Mutating a minibinder against a phage repressor domain

The target is the bacteriophage CI repressor N-terminal domain-containing protein from Aliidiomarina.

Target sequence: MANSKKFSLTLADVLQRAAQASGKSQDADLGRWLGVSKSSMNNWKVRGTIPYKSVVPALVEHRVSLDWFFAPDVAFRRPTIDYDKILAAGPSGIAEKLSDIPSIVEHLTHVLQERGALVNERNLNYLYAVYTAVHDASERERAIHGLATVLADDEGMA

Starting binder: SKESDSSKIILKVLKKKLEKKLKKEAKGNPEAEEILREYEKIVSDGDDENSPEKLDKLLEKVNKKGGGDDVEIFKIILKLLFYIEDLFKKN

This is the structural model for those sequences.
């Protein structure tokens, strides 16, 4: 992101992060991890093309975060939609909720990331329930940070 | 208000999960297991008018006990449970 603030991704970035995620340093081992031949890897290097069709399935199979792999410097928004709340609010409530939701979700995502908790719908819903129930800003921040710490410690809670 | 009801439902689910986590964190630590039993007794007496006072005294007991990193999660969970209980009592 050095020059234009636009997202950019090179094959070198892809191969470096595949090595990081797999713990492999040799092309033969990395090829096995990706499920591809050494000749396929050589073809990619010659063409400078990013082989999304090979990389994406391998990352999913190995349970590697796609967000980290493709854009580690980007804080992604994951939509968390409570359809019961949206339907109950009606048209005017939907517009109000949509205007506020991105800011709140961004903040709660940051809290989960800061405390090392998984960013997923379940954890965001837990933080959101506390966030909306606590009106005092100071107590609200302490509560969501404490909860995020607990969520980071126990994978069974996620 | 369905929004209030949905948040209360999620908070009740969260409370049960935190109580399960508290039991897991207390396992194998006699001091933590004693504190857990005191907590469970206080909350099982749901109509006891002195429950908030007993919970405050329990929290003071936990805060005065030192401990390494292995008791910090236990303390955080207990404080969260007190906070959730206080929210339900105020409503």
């Amino acid at each position: 992101m050095a020059n234009s603030k636009k997202f950019s991704l090179t094959l070198a970035d892809v191969l470096q992060r595949a090595a990081q995620a797999s713990g492999k340093s040799q092309d033969a081992d990395l090829g096995r991890w990706l499920g591809v031949s050494k000749s396929s890897m050589n073809n990619w290097k010659v063409r400078g093309t990013i082989p999304y069709k090979s990389v994406v399935p391998a990352l999913v199979e190995h349970r590697v975060s796609l967000d980290w792999f493709f854009a580690p410097d980007v804080a992604f928004r994951r939509p968390t939609i409570d359809y019961d709340k949206i339907l109950a609010a009606g048209p005017s409530g939907i517009a109000e909720k949509l205007s506020d939701i991105p800011s709140i979700v961004e903040h709660l995502t940051h809290v989960l990331q800061e405390r090392g908790a998984l960013v997923n719908e379940r954890n965001l819903n837990y933080l959101y329930a506390v966030y909306t129930a606590v009106h005092d800003a100071s107590e609200r921040e302490r509560a969501i940070h404490g909860l995020a710490t607990v969520l980071a410690d126990d994978e069974g809670m996620a | 208000s369905k929004e209030s009801d949905s948040s209360k439902i999620i908070l009740k689910v969260l409370k049960k999960k935190l109580e399960k986590k508290l039991k897991k964190e207390a396992k194998g630590n006699p001091e933590a297991e004693e504190i857990l039993r005191e907590y469970e007794k206080i909350v099982s007496d749901g109509d006891d008018e002195n429950s908030p006072e007993k919970l405050d005294k329990l929290l003071e007991k936990v805060n005065k006990k030192g401990g390494g990193d292995d008791v910090e999660i236990f303390k955080i969970i207990l404080k969260l449970l007190f906070y959730i209980e206080d929210l339900f009592k105020k409503n």

All structures and binding effects described here are computed predictions, not measurements.

1. The first mutant combines K2->F and L14->F, and predicted affinity falls steeply. Binder K2 lies in a loop with no steady hold on the target, whereas L14, in helix 1, rests against target Y126 and L147. The mutant has no reliable docking arrangement. A rigid aromatic ring may fit poorly where leucine sits, though the two mutations are not separated. The starting design remains the current lead.

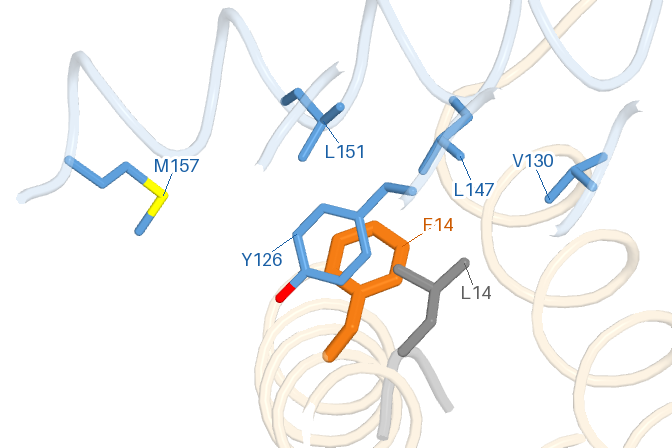
L14->F near target Y126 and L147, with the old side chain gray, the new one orange and target residues blue. Here and below, any dashes link polar atoms that lie close in one sampled model; a bond that most other predictions lack is treated as absent in the text.

2. With S7->Q and E19->D, predicted binding is improved. In binder helix 1, S7 hydrogen-bonds to target T132. The longer glutamine instead lies against target Y128 and A129 and hydrogen-bonds to the A129 backbone. Binder position 19 makes no lasting target contact with either acid, so glutamine's added reach is the likelier explanation. Both mutations enter the current lead.

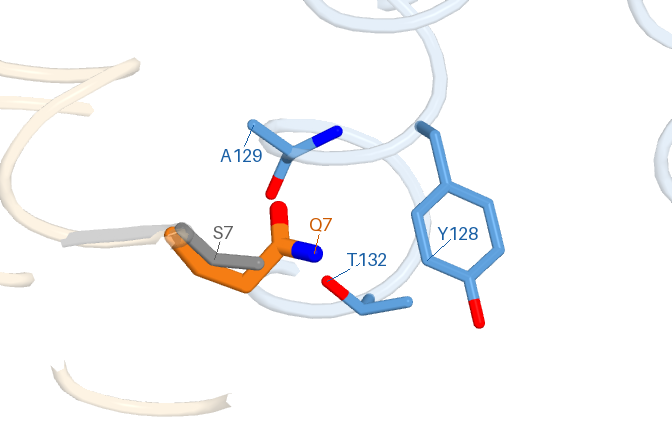
S7->Q beside target Y128, A129 and T132.

3. The pair L11->W and L80->V is predicted to be strongly deleterious. Binder L11 covers target A129 and V130, while L80, in helix 4, meets target A143 and L147. After the change, the binder cannot be placed with confidence. Both replacements are hydrophobic, but tryptophan may crowd its site and the shorter, beta-branched valine may leave a gap. Neither is kept.

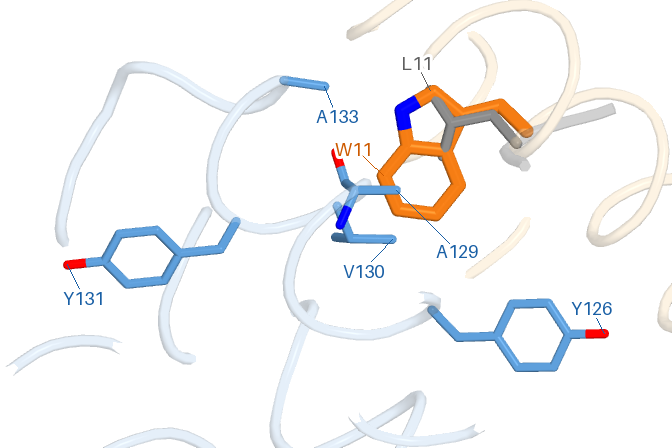
L11->W with target A129, V130 and A133.

4. A mutant carrying L11->Q and E25->D ranks far worse and is dropped. Glutamine is close to leucine in size, but it would bring a polar amide to nonpolar target A129 and V130, where it could shed water without finding a hydrogen-bond partner. Binder E25 sits near the like-charged target D153, and aspartate retains that charge. No dependable complex emerges, plausibly because of the polarity at position 11.

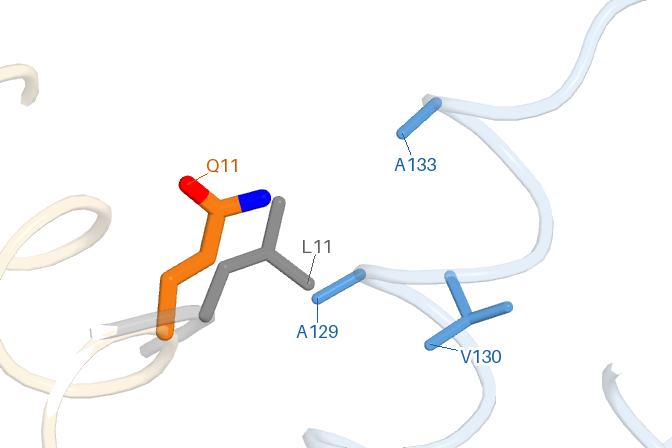
L11->Q with target A129, V130 and A133.

5. Next come V13->S, E25->I and L80->Y, and predicted binding is greatly reduced. Serine takes away the nonpolar side chain that binder V13 sets against target Y126. Isoleucine removes the negative charge near target D153, and tyrosine brings a large ring to the leucine site by target A143 and L147. With no trustworthy binding mode to inspect, blame cannot be divided among them. The current lead stands.

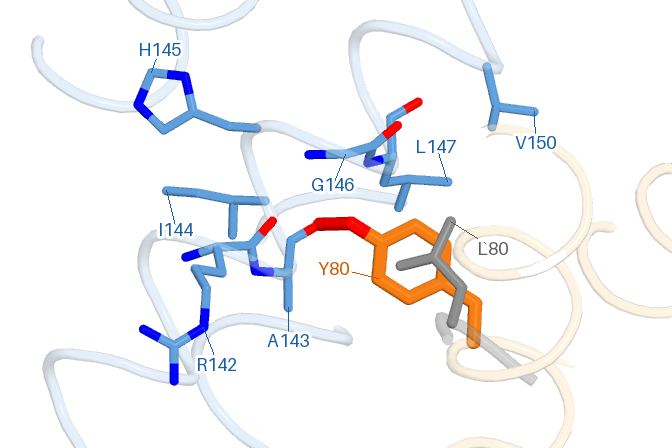
L80->Y near target A143, G146, L147 and V150.

6. Predicted affinity falls sharply with Q7->W and K21->T. In the current lead, binder Q7 hydrogen-bonds to the backbone of target A129, and K21 lies along target V150 and D153, forming a salt bridge with the latter. Tryptophan lacks glutamine's flexible amide, and threonine has neither lysine's reach nor its charge. Either loss could explain why the mutant finds no convincing position on the target. It is discarded.

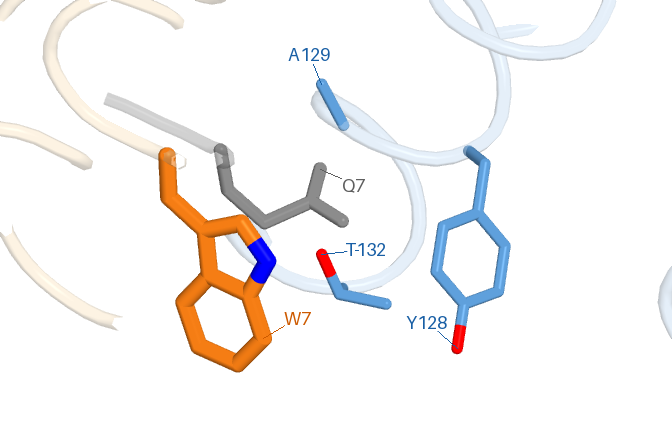
Q7->W beside target Y128, A129 and T132.

7. Together, K2->I, G46->F and D47->S are predicted to be neutral. All sit in binder loops and make no steady target contact before or after, so the added hydrophobic groups have no evident partner. Elsewhere, binder Q7 trades its packing on target Y128 and A129 for a hydrogen bond to T132. The backbone of binder S1 also bonds to target H135, and binder K17 to the backbone of target A158. These shifts bring no net advantage, and the current lead is retained.

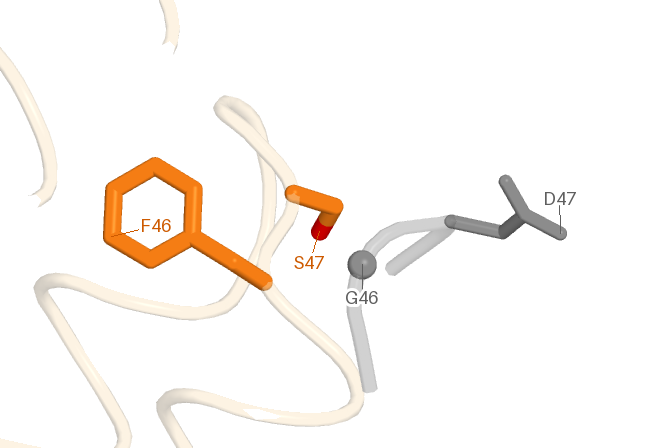
G46->F and D47->S, with no target residue close enough to draw.

8. Combining L80->A with Y83->Q is predicted to be highly deleterious. Both are in binder helix 4, where L80 contacts target A143 and L147 and Y83 leans on target E139 and A143. The mutations strip much of the nonpolar surface from this stretch, which may be why the placement of the binder becomes uncertain. They are not carried forward.

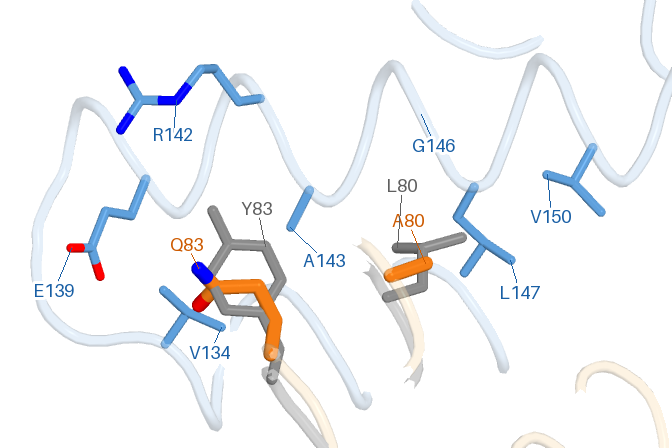
L80->A and Y83->Q near target E139, A143 and L147.

9. With D47->N and Y83->V, predicted affinity rises. Binder residue 47 still has no steady partner on the target. Valine gives up tyrosine's packing on target E139 and A143 and only grazes V134 and E139, while binder K17 gains a hydrogen bond to the backbone of target A158. That bond also appears in the neutral mutant 7, so the contacts do not explain the gain well. The ring at position 83 does seem dispensable, and this mutant becomes the current lead.

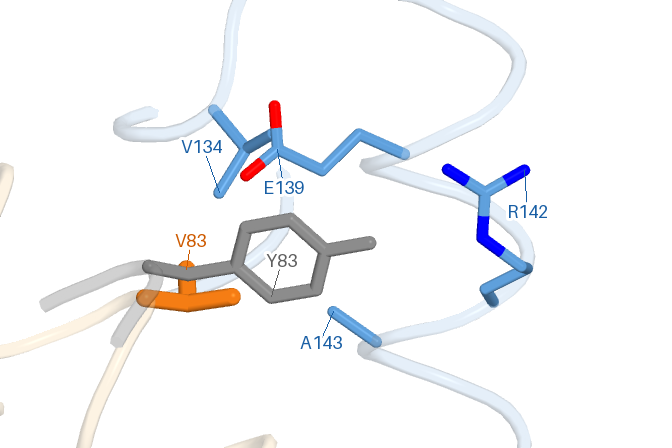
Y83->V near target V134, E139 and A143.

10. The mutant with K65->V and L80->A ranks much worse, leaving the current lead in place. Binder K65 is a loop residue without a stable target contact. Alanine at position 80 is probably too short to cover target A143 and L147, and again no well-defined complex forms. An effect of K65->V on the binder's fold cannot be excluded, but the recurring trouble at position 80 points to a need for leucine's size and shape.

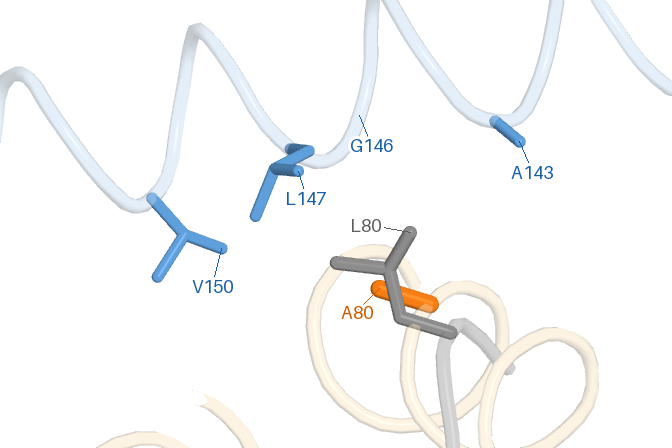
L80->A facing target A143, G146, L147 and V150.

11. After I10->T and K17->M, predicted binding is essentially unchanged. Binder T10 keeps isoleucine's contacts with target Y126 and A129 but not N125, perhaps because threonine preserves the branched shape. Binder K17 packs against target Y126 and M157 and bonds to the A158 backbone, whereas methionine merely brushes target Y126 and L151. Binder L18 also loses touch with target M157. These contacts appear to be expendable, but the mutant does not displace the current lead.

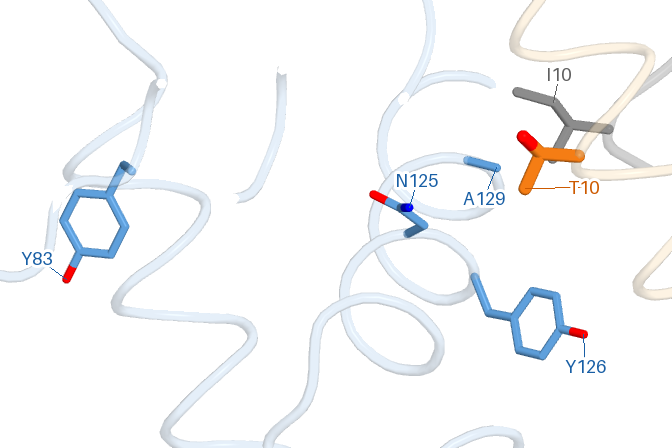
I10->T beside target N125, Y126 and A129.

12. Introducing L14->R and I73->K causes a large drop in predicted affinity. Arginine would put a charge where binder L14 meets target Y126 and L147, and burying an unpaired charge is costly. Lysine replaces the helix 4 isoleucine next to target D153, a more natural setting for a positive group. Position 14 is thus the stronger suspect, although there is no credible bound structure to check. Both mutations are set aside.

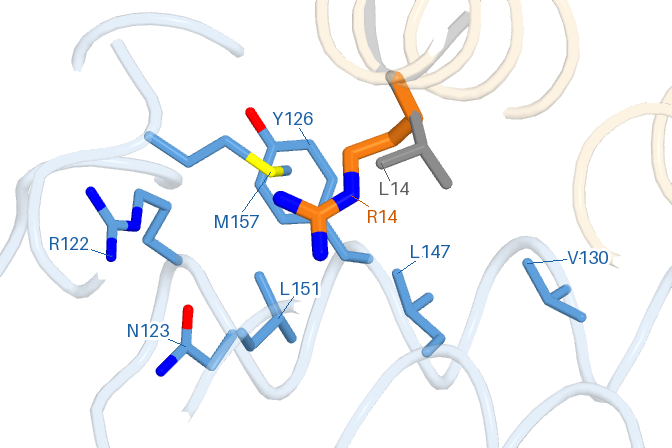
L14->R near target Y126, V130 and L147.

13. The combination of L11->F and K17->Y ranks worse and is not adopted. Binder F11 retains target A129 and V130 and adds A133. Binder Y17 leaves target Y126, M157 and A158 to lie against L151 and D154, hydrogen-bonding to D154. The whole binder shifts: its I10 loses target Y126, and its L18 and K21 lose target M157. The larger rings seem to make their new contacts at the expense of the fit along helix 1.

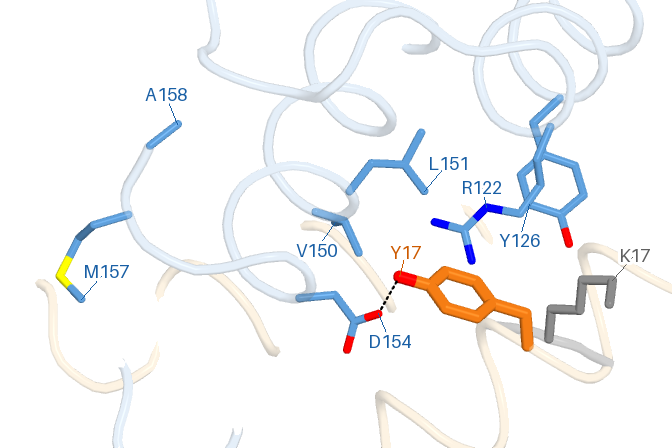
K17->Y among target Y126, L151, D154 and M157.

14. The set E3->L, I10->T and E25->K is predicted to be beneficial. In the binder's N-terminal loop, L3 exchanges glutamate's hydrogen bond to target Y128 for packing on target A133. Binder T10 again contacts target Y126 and A129 without N125. At binder position 25, a like charge near target D153 gives way to salt bridges with D153 and E155, and binder K21 gains a hydrogen bond to the backbone of target E155. The charge reversal is an attractive explanation, though L3 may contribute too. All three mutations pass into the current lead.

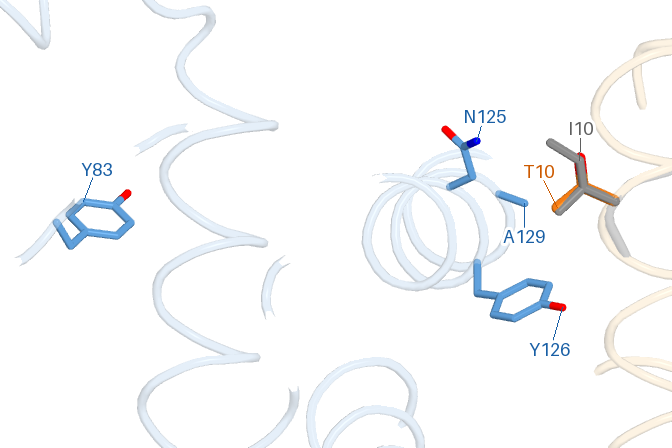
I10->T with target N125, Y126 and A129.

15. With G46->P and I73->K, predicted binding is reduced. Binder position 46 makes no steady target contact either way, though proline could strain its loop. Binder K73 keeps the packing on target D153 and adds a salt bridge to it. Meanwhile, binder K21 loses its packing on target D153 and M157 and its bond to the E155 backbone. The new lysine may be competing for an aspartate already served by binder K21 and K25. The current lead is kept.

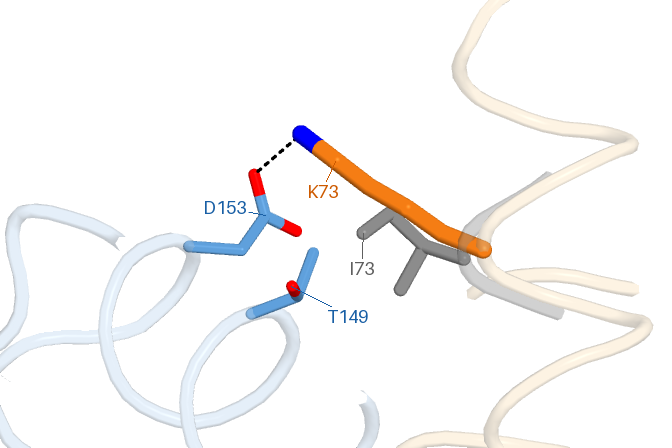
I73->K beside target T149 and D153.

The best design is mutant 14, which carries E3->L, S7->Q, I10->T, E19->D, E25->K, D47->N and Y83->V. It ranks far better than the start, and its interface is predicted with confidence.

Final binder: SKLSDSQKITLKVLKKKLDKKLKKKAKGNPEAEEILREYEKIVSDGNDENSPEKLDKLLEKVNKKGGGDDVEIFKIILKLLFVIEDLFKKN

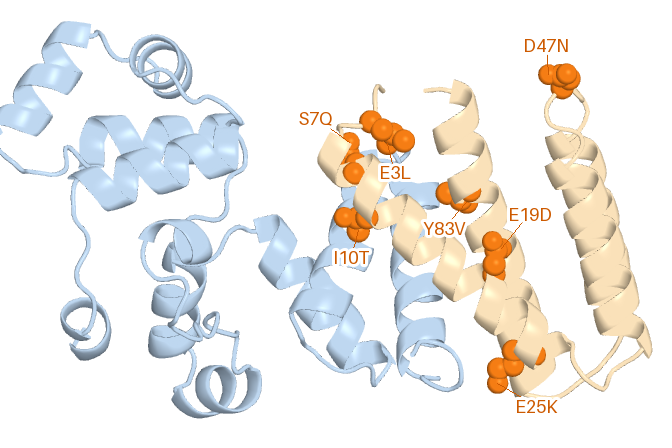
The final complex, with the target pale blue, the binder pale orange and side chains that differ from the start as orange spheres.

The predictions favor a hydrophobic center built from binder helices 1 and 4. In the final model, binder L11 meets target A129, L14 meets Y126 and L147, and L80 meets A143 and L147. Leucine looks the safest choice at all three, since every mutant altering one ranks worse, although always with other mutations present. Binder I76 and I77 extend this surface over target V150, and L87 over A133 and V134, but these are untested.

Around that center, the predictions favor glutamine at binder position 7, ultimately hydrogen-bonded to target T132, a leucine at 3 against target A133, and lysines at 21 and 25 facing target D153 and E155. Binder positions 10, 17 and 83 appear more forgiving, accepting threonine, methionine and valine respectively. They argue against rings, polar groups or shortened side chains at the central leucines, and possibly against another lysine at binder position 73, where a new salt bridge accompanies weaker predicted binding.